Redesigning a minibinder for a tyrosine-tRNA ligase domain

The target was a tyrosine-tRNA ligase SYY-like C-terminal domain-containing protein from Bacteroidota.

Target sequence: MNIEERDLLDIFEGVPQFDIAKSDLEPGIQIIDLLAQKSKVFQSNGEARRMLQSNAVSINKLKVTADKVLKLDDLIKGKYILVQKGKKNYFLLKVV

Starting binder sequence: SEEEREFRKRGKPELFFRVMDEIDEIFSEVVKENGYDHVLTDNDIRKLEERVEEKKKKLKKSGYPSAARVVKVFREEMVKKRRAEAKDDQ

In silico complex, binder last:
Amino acid sequence: MNIEERDLLDIFEGVPQFDIAKSDLEPGIQIIDLLAQKSKVFQSNGEARRMLQSNAVSINKLKVTADKVLKLDDLIKGKYILVQKGKKNYFLLKVV
Amino acid sequence: SEEEREFRKRGKPELFFRVMDEIDEIFSEVVKENGYDHVLTDNDIRKLEERVEEKKKKLKKSGYPSAARVVKVFREEMVKKRRAEAKDDQ
């Protein structure tokens, strides 16, 4: 299935976006490190852990827990991760 | 106007996620009707596609054909993940 990058970027124009190094994902990355260290979706590891433990975080429309390890196979079209924090806070991670 | 332009920008992700939530609700109804260990059949997928097409038409009428195209990709991923999840339960 071919998704056009322009279509995704059009939908998420105005949503906070973070660039993630591909080299950070290749060995696998802990979800807390991704969301609090490699991006600023959360301000701290503690904040991220609490939200993940309360089942308030989704990756690509799937709820995830703090033990989730993301790999390249988790990327949308090899480039994107959609993050939902709570009910209405959306973030786009772009792998570069 | 600039206010209308800014509203359109902010509204696109919310509309997309709202449609995806509605699709999740449709999928959950199919699973509930058939039980927790239900494997999606071709008929289940066809029923899902019919209901999803109505949501996609709403996106196109609202001027978001790009959102309708992306919804299609995410629906296909949702079905694939549900079939993989059911397989792992066996």
């Amino acid at each position: 299935m071919n998704i056009e990058e322009r279509d995704l970027l059009d939908i998420f124009e105005g949503v906070p976006q973070f660039d993630i190094a591909k080299s950070d994902l290749e060995p696998g990355i802990q979800i807390i490190d991704l969301l609090a260290q490699k991006s600023k979706v959360f301000q701290s590891n503690g904040e991220a852990r609490r939200m993940l433990q309360s089942n308030a975080v989704s990756i690509n429309k799937l709820k995830v827990t703090a033990d989730k390890v993301l790999k390249l196979d988790d990327l949308i079209k090899g480039k994107y991760i959609l993050v939902q924090k709570g009910k209405k806070n959306y973030f786009l991670l772009k792998v570069v | 106007s600039e206010e209308e332009r800014e509203f359109r920008k902010r509204g696109k992700p919310e509309l997309f996620f709202r449609v995806m939530d509605e699709i999740d609700e449709i999928f959950s109804e199919v699973v509930k009707e058939n039980g927790y260990d239900h494997v999606l059949t071709d008929n289940d997928i066809r029923k899902l596609e019919e209901r999803v097409e109505e949501k996609k038409k709403k996106l196109k009428k609202s001027g978001y054909p790009s959102a309708a195209r992306v919804v299609k990709v995410f629906r296909e991923e949702m079905v694939k993940k549900r079939r993989a999840e059911a397989k792992d339960d066996q």

All structures and outcomes here were predicted by computer, and none was measured in the lab.

The first candidate changed the binder's aspartate 24 to tryptophan, lysine 72 to arginine and phenylalanine 74 to tyrosine. The modelled interface deteriorated, and the binder could not be placed reliably. Asp24 had formed a salt bridge with target Lys61, which tryptophan cannot do, while Phe74 had rested on target Ile76 and Leu82. Lys72 had no lasting contact.

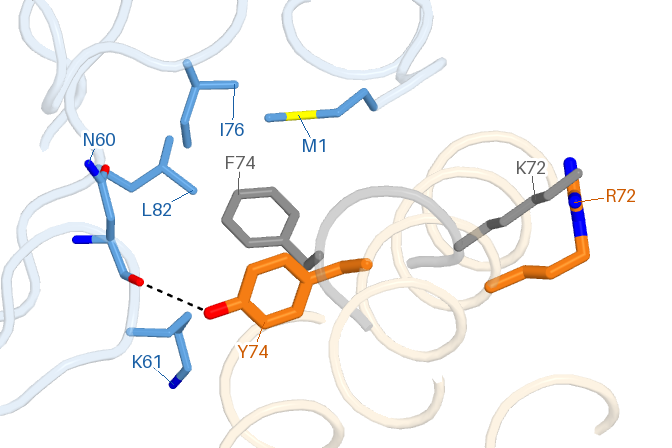
Phenylalanine 74 to tyrosine and lysine 72 to arginine near target Lys61, Ile76 and Leu82, with old side chains gray, new ones orange and target residues blue. These views use one predicted model apiece and draw its polar contacts as dashes; only those that persist from model to model count as bonds in the text.

Changing phenylalanine 74 to leucine alone also made the modelled interface deteriorate, leaving the pose uncertain. Leucine is hydrophobic too, but it may lack the ring's reach toward target Ile76 and Leu82.

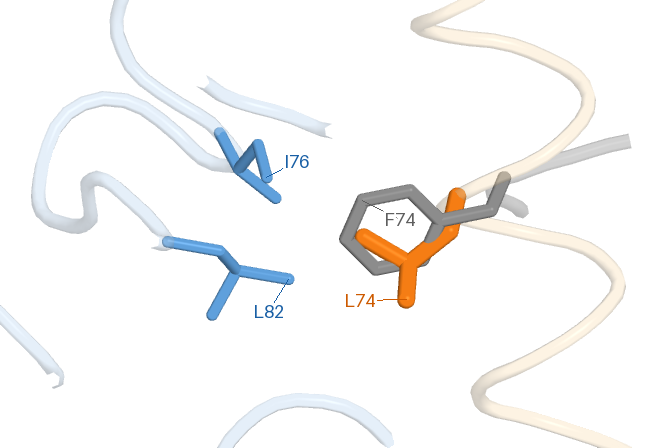
Phenylalanine 74 to leucine beside target Ile76 and Leu82.

With valine 73 changed to leucine, the modelled interface held level. The longer side chain reached target Ile76 and Lys77, where valine had no steady partner, and the binder shifted. These added contacts brought no clear benefit, so the starting design remained the baseline.

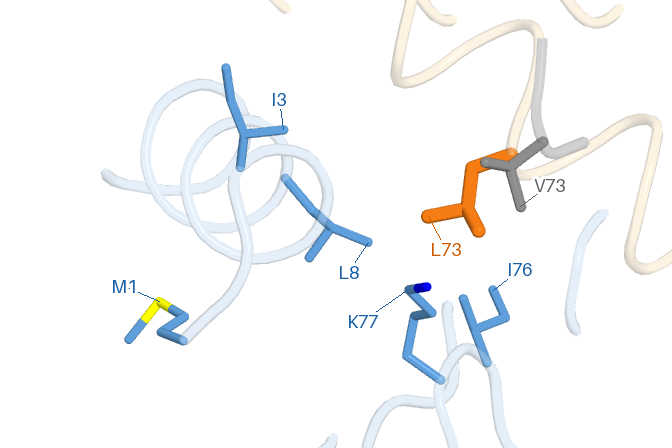
Valine 73 to leucine near target Ile76 and Lys77.

Proline 13 to leucine improved the modelled interface and became the new baseline. Proline had only grazed target Ile11 and Val15, whereas leucine settled against both and against Phe12. It probably covered this hydrophobic patch more fully, and removing a proline may also have steadied the binder's first helix.

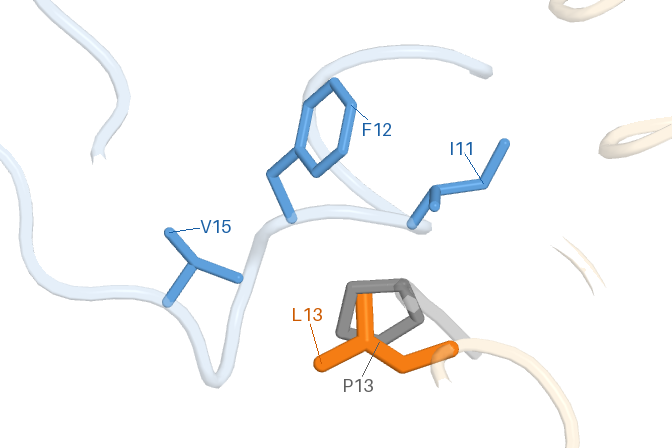
Proline 13 to leucine beside target Ile11, Phe12 and Val15.

The next candidate combined lysine 9 to tyrosine, phenylalanine 17 to methionine and valine 70 to glutamate. The modelled interface deteriorated sharply, with no dependable pose. Lys9 had paired with target Glu13, and Phe17 had lain against target Phe12, Leu82 and Tyr90. Val70 had faced target Asp7, Leu8 and Ile11, likely a poor setting for a negative charge. Any of the three could have contributed.

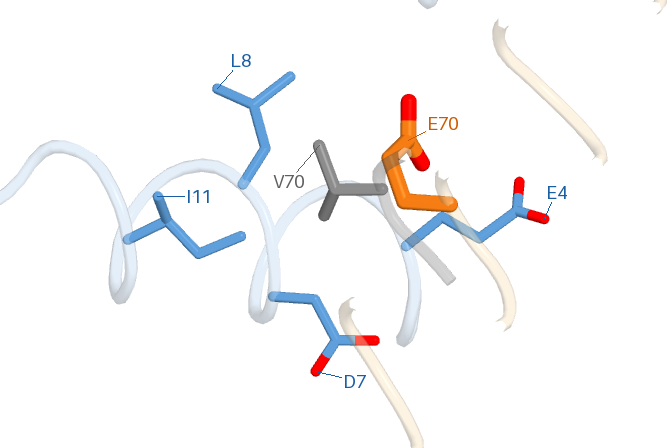
Valine 70 to glutamate, overlaid on the baseline pose, near target Asp7, Leu8 and Ile11.

Methionine 20 to tyrosine with phenylalanine 74 to isoleucine caused a large deterioration in the modelled interface, and the binder's position became unclear. Met20 had leaned on target Lys61, and in this baseline Phe74 touched target Leu8, Phe12 and Leu82. A branched side chain may have filled that space poorly, though the bulkier tyrosine could also have interfered.

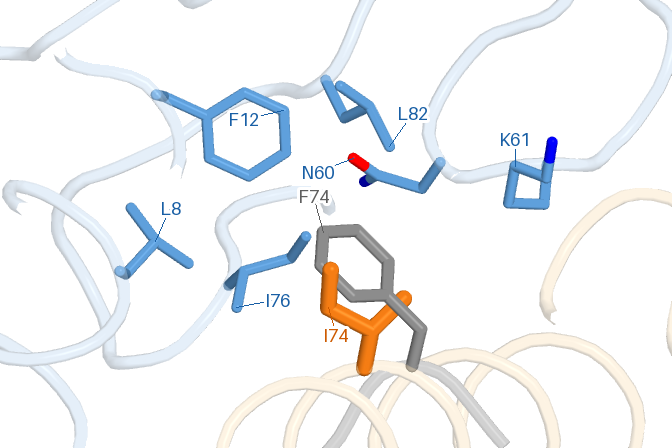
Phenylalanine 74 to isoleucine near target Leu8, Phe12 and Leu82.

When aspartate 21, phenylalanine 74 and arginine 82 were each changed to asparagine, the modelled interface deteriorated severely. No trustworthy pose emerged. The substitutions removed the charge that paired Asp21 with target Lys61 and put a polar amide where Phe74 had met hydrophobic residues, both plausible costs. Arg82 had only brushed target Leu62.

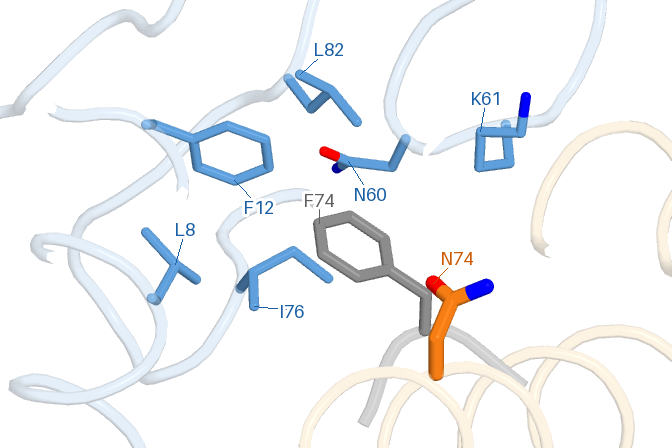
Phenylalanine 74 to asparagine, overlaid on the baseline pose, near target Leu8, Phe12 and Leu82.

Valine 70 to serine left the modelled interface about the same. Serine kept only faint contact with target Asp7, Leu8 and Ile11, while binder Arg10 gained contacts with target Lys88 and Tyr90. Valine's packing was apparently dispensable, or was offset elsewhere.

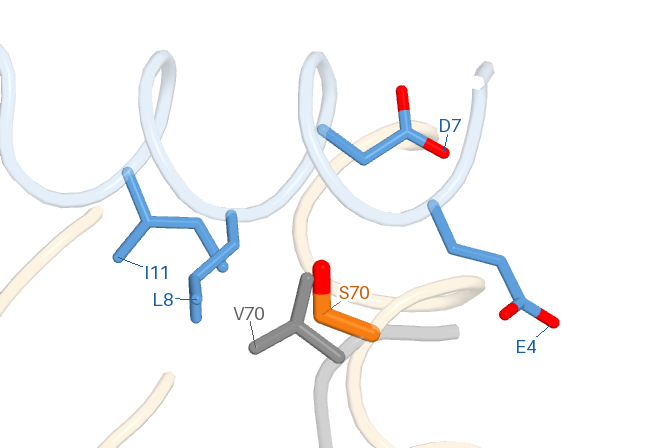
Valine 70 to serine beside target Asp7, Leu8 and Ile11.

Another candidate joined methionine 20 to glutamine, valine 73 to histidine and phenylalanine 74 to valine. Its modelled interface deteriorated greatly and gave no reliable placement. Met20 had touched target Lys61, and Val73 had by now come to rest on target Glu4 and Lys77. Making both more polar while shrinking position 74 may have removed too much hydrophobic surface.

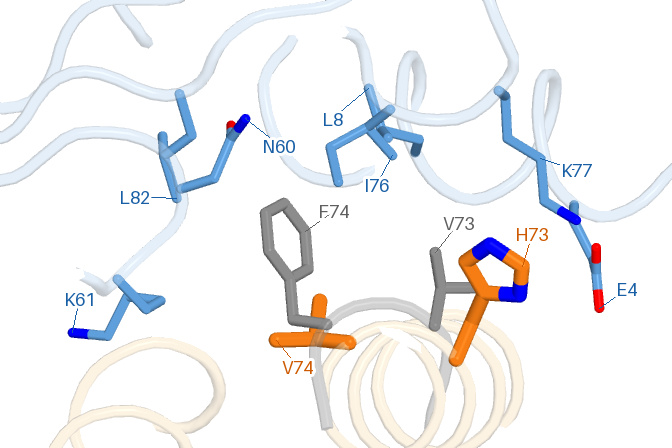
Valine 73 to histidine and phenylalanine 74 to valine, overlaid on the baseline pose, near target Glu4, Leu8, Lys77 and Leu82.

The modelled interface deteriorated when leucine 13 to glutamine was paired with serine 66 to tyrosine. Tyrosine added target Ile11 to serine's contact with Asp7, but glutamine lost hold of the target's Ile11, Phe12 and Val15. The binder moved, and its Phe17 left target Phe12 and Leu82. This fit a need for hydrophobic bulk at position 13, although tyrosine may have shared the blame.

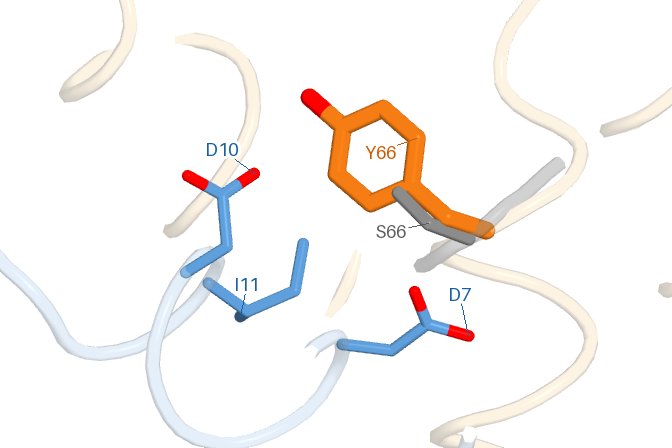
Serine 66 to tyrosine near target Asp7, Asp10 and Ile11.

Lysine 9 to leucine made little difference to the modelled interface. Leucine still touched target Glu13 but could not form lysine's salt bridge. Binder Arg5 took up that pairing, which may have compensated.

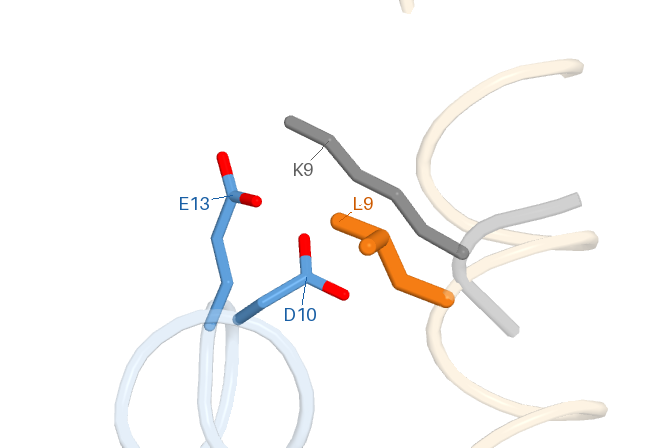
Lysine 9 to leucine near target Asp10 and Glu13.

Methionine 20 to leucine together with glutamate 77 to tyrosine improved the modelled interface greatly, and both entered the baseline. Leucine kept methionine's contact with target Lys61. Glutamate had touched only target Ile76, but tyrosine spread across the target's Asn60, Asp74, Leu75 and Ile76, hydrogen bonding to Asn60 and the Asp74 backbone. A ring tipped with a hydroxyl seemed well suited to this partly polar surface, though it was never tried alone. Binder Asp24 lost its salt bridge with target Lys61 along the way.

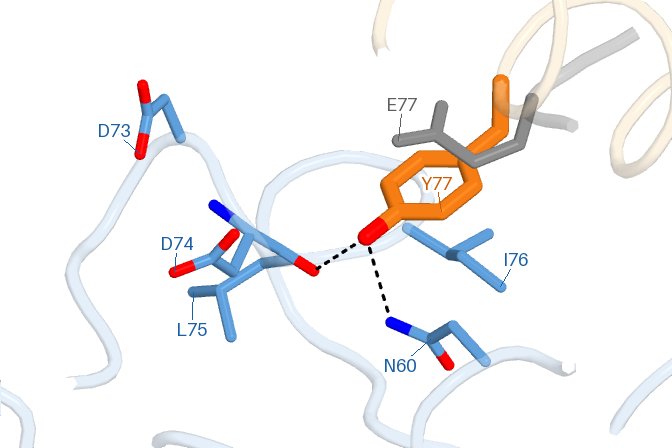
Glutamate 77 to tyrosine among target Asn60, Asp74, Leu75 and Ile76.

With lysine 12 to arginine, alanine 67 to valine and valine 70 to alanine, the modelled interface deteriorated. Arginine preserved the salt bridge to target Asp10, and Val67 still touched target Ile11. Ala70 kept target Leu8 but let go of Asp7 and Ile11. Since serine had been tolerated at position 70, smaller size alone was an unconvincing explanation.

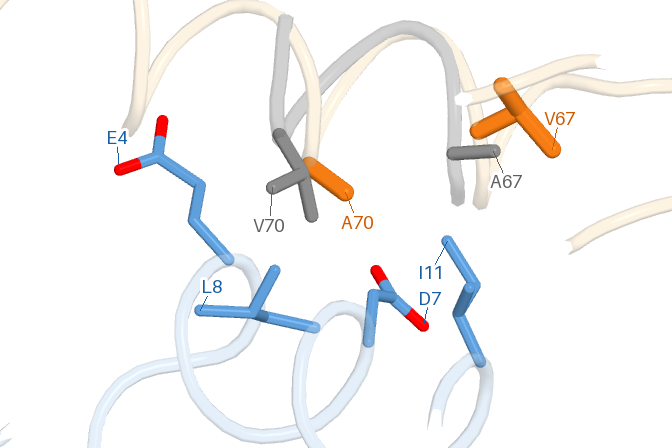
Valine 70 to alanine and alanine 67 to valine near target Asp7, Leu8 and Ile11.

Next came valine 70 to alanine, valine 73 to leucine and alanine 84 to arginine. The modelled interface improved by a large margin, and all three were carried forward. Ala70 gave up target Ile11 but retained Asp7 and Leu8, while Leu73 added target Glu5 and Leu8 to valine's contacts with Glu4 and Lys77. Arg84 reached target Asp73 and hydrogen bonded to its backbone, where alanine had no stable contact. Shrinking position 70 may have let the larger leucine settle in, but the individual contributions could not be separated.

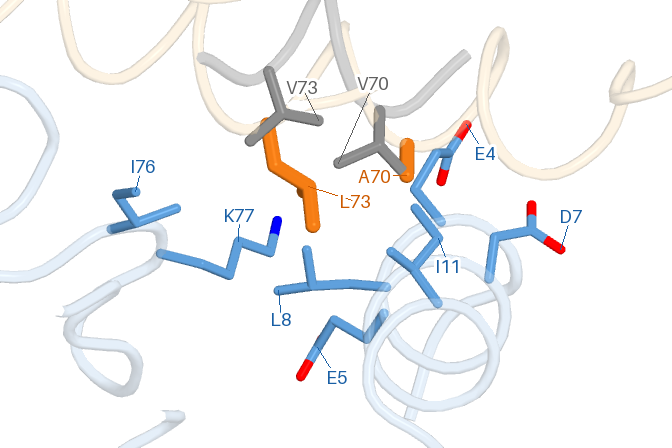
Valine 73 to leucine and valine 70 to alanine near target Glu4, Glu5, Asp7, Leu8 and Lys77.

Lysine 12 to arginine with serine 66 to lysine left the modelled interface essentially unchanged. Arginine kept the salt bridge to target Asp10 and added a hydrogen bond to its backbone, while Lys66 touched target Asp7 as serine had. Either positive side chain seemed adequate at position 12.

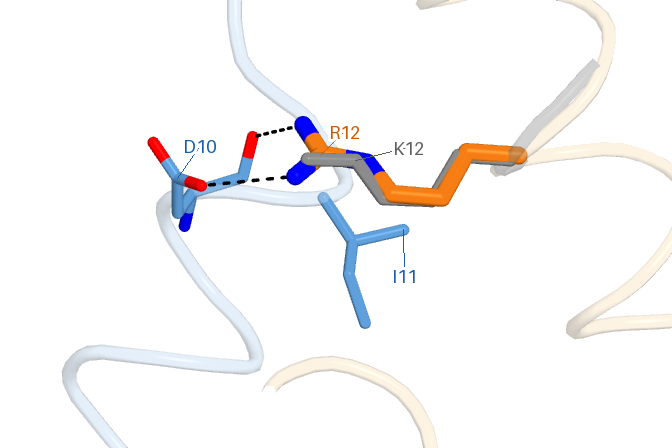
Lysine 12 to arginine beside target Asp10 and Ile11.

For serine 66 to lysine with phenylalanine 74 to tyrosine, the modelled interface again held steady. Position 66 stayed on target Asp7. In this baseline Phe74 lay against target Lys61, and tyrosine did likewise, suggesting that there was room here for a hydroxyl on the ring.

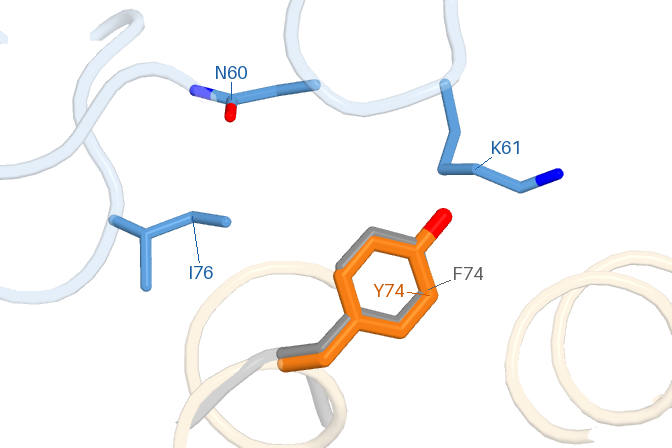
Phenylalanine 74 to tyrosine near target Asn60, Lys61 and Ile76.

Combining lysine 12 to arginine, leucine 13 to valine and serine 66 to lysine made the modelled interface deteriorate. Valine touched the same target residues as leucine: Ile11, Phe12, Val15 and Tyr90. However, the salt bridge to target Asp10 passed from position 12 to Lys66, and binder Ala67 lost target Ile11. The other two substitutions had been neutral together, which pointed to valine, perhaps too short to fill the patch.

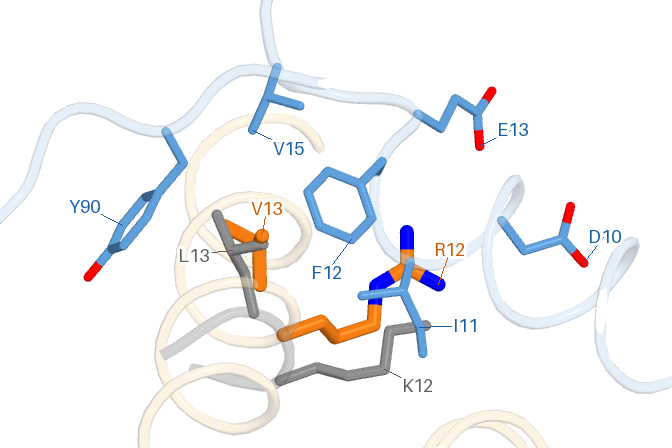
Leucine 13 to valine and lysine 12 to arginine near target Asp10, Ile11, Phe12, Val15 and Tyr90.

On its own, serine 66 to lysine neither improved nor degraded the modelled interface appreciably. Lysine stayed against target Asp7 without forming a salt bridge, so the extra charge appeared to add little.

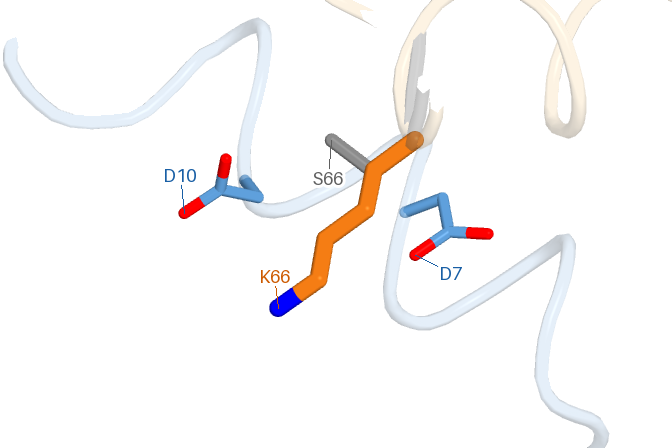
Serine 66 to lysine near target Asp7 and Asp10.

The best design overall carried Leu13, Leu20, Ala70, Leu73, Tyr77 and Arg84. Its modelled interface was greatly improved over the start and was predicted with confidence.

Final binder sequence: SEEEREFRKRGKLELFFRVLDEIDEIFSEVVKENGYDHVLTDNDIRKLEERVEEKKKKLKKSGYPSAARAVKLFREYMVKKRRREAKDDQ

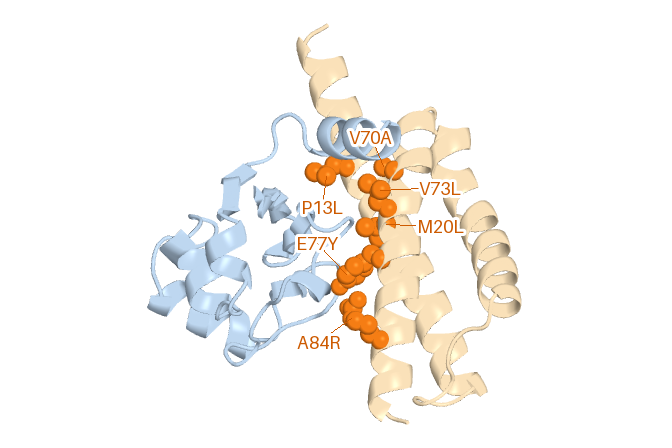
The final complex, with the target pale blue, the binder pale orange and side chains that differ from the start as orange spheres.

The predictions favored a hydrophobic center on the binder's first helix, with Leu13 covering target Ile11, Phe12 and Val15, and Phe17 beside it on target Phe12, Leu82 and Tyr90. On the third helix, they favored an aromatic ring at position 74 and tyrosine at 77, near target Asn60 and Ile76. A small residue at 70, leucine at 73 and arginine at 84 worked as a set. Around the edge, binder Lys12, Arg69 and Lys72 paired with target Asp10, Asp7 and Glu4, while binder Asp21 paired with target Lys61 next to binder Leu20. Positions 9 and 66 tolerated some change.

The predictions argued against proline, valine or glutamine at position 13 and against losing the ring at 74. A negative charge at 70 also looked risky, although that substitution, like many here, was seen only alongside others.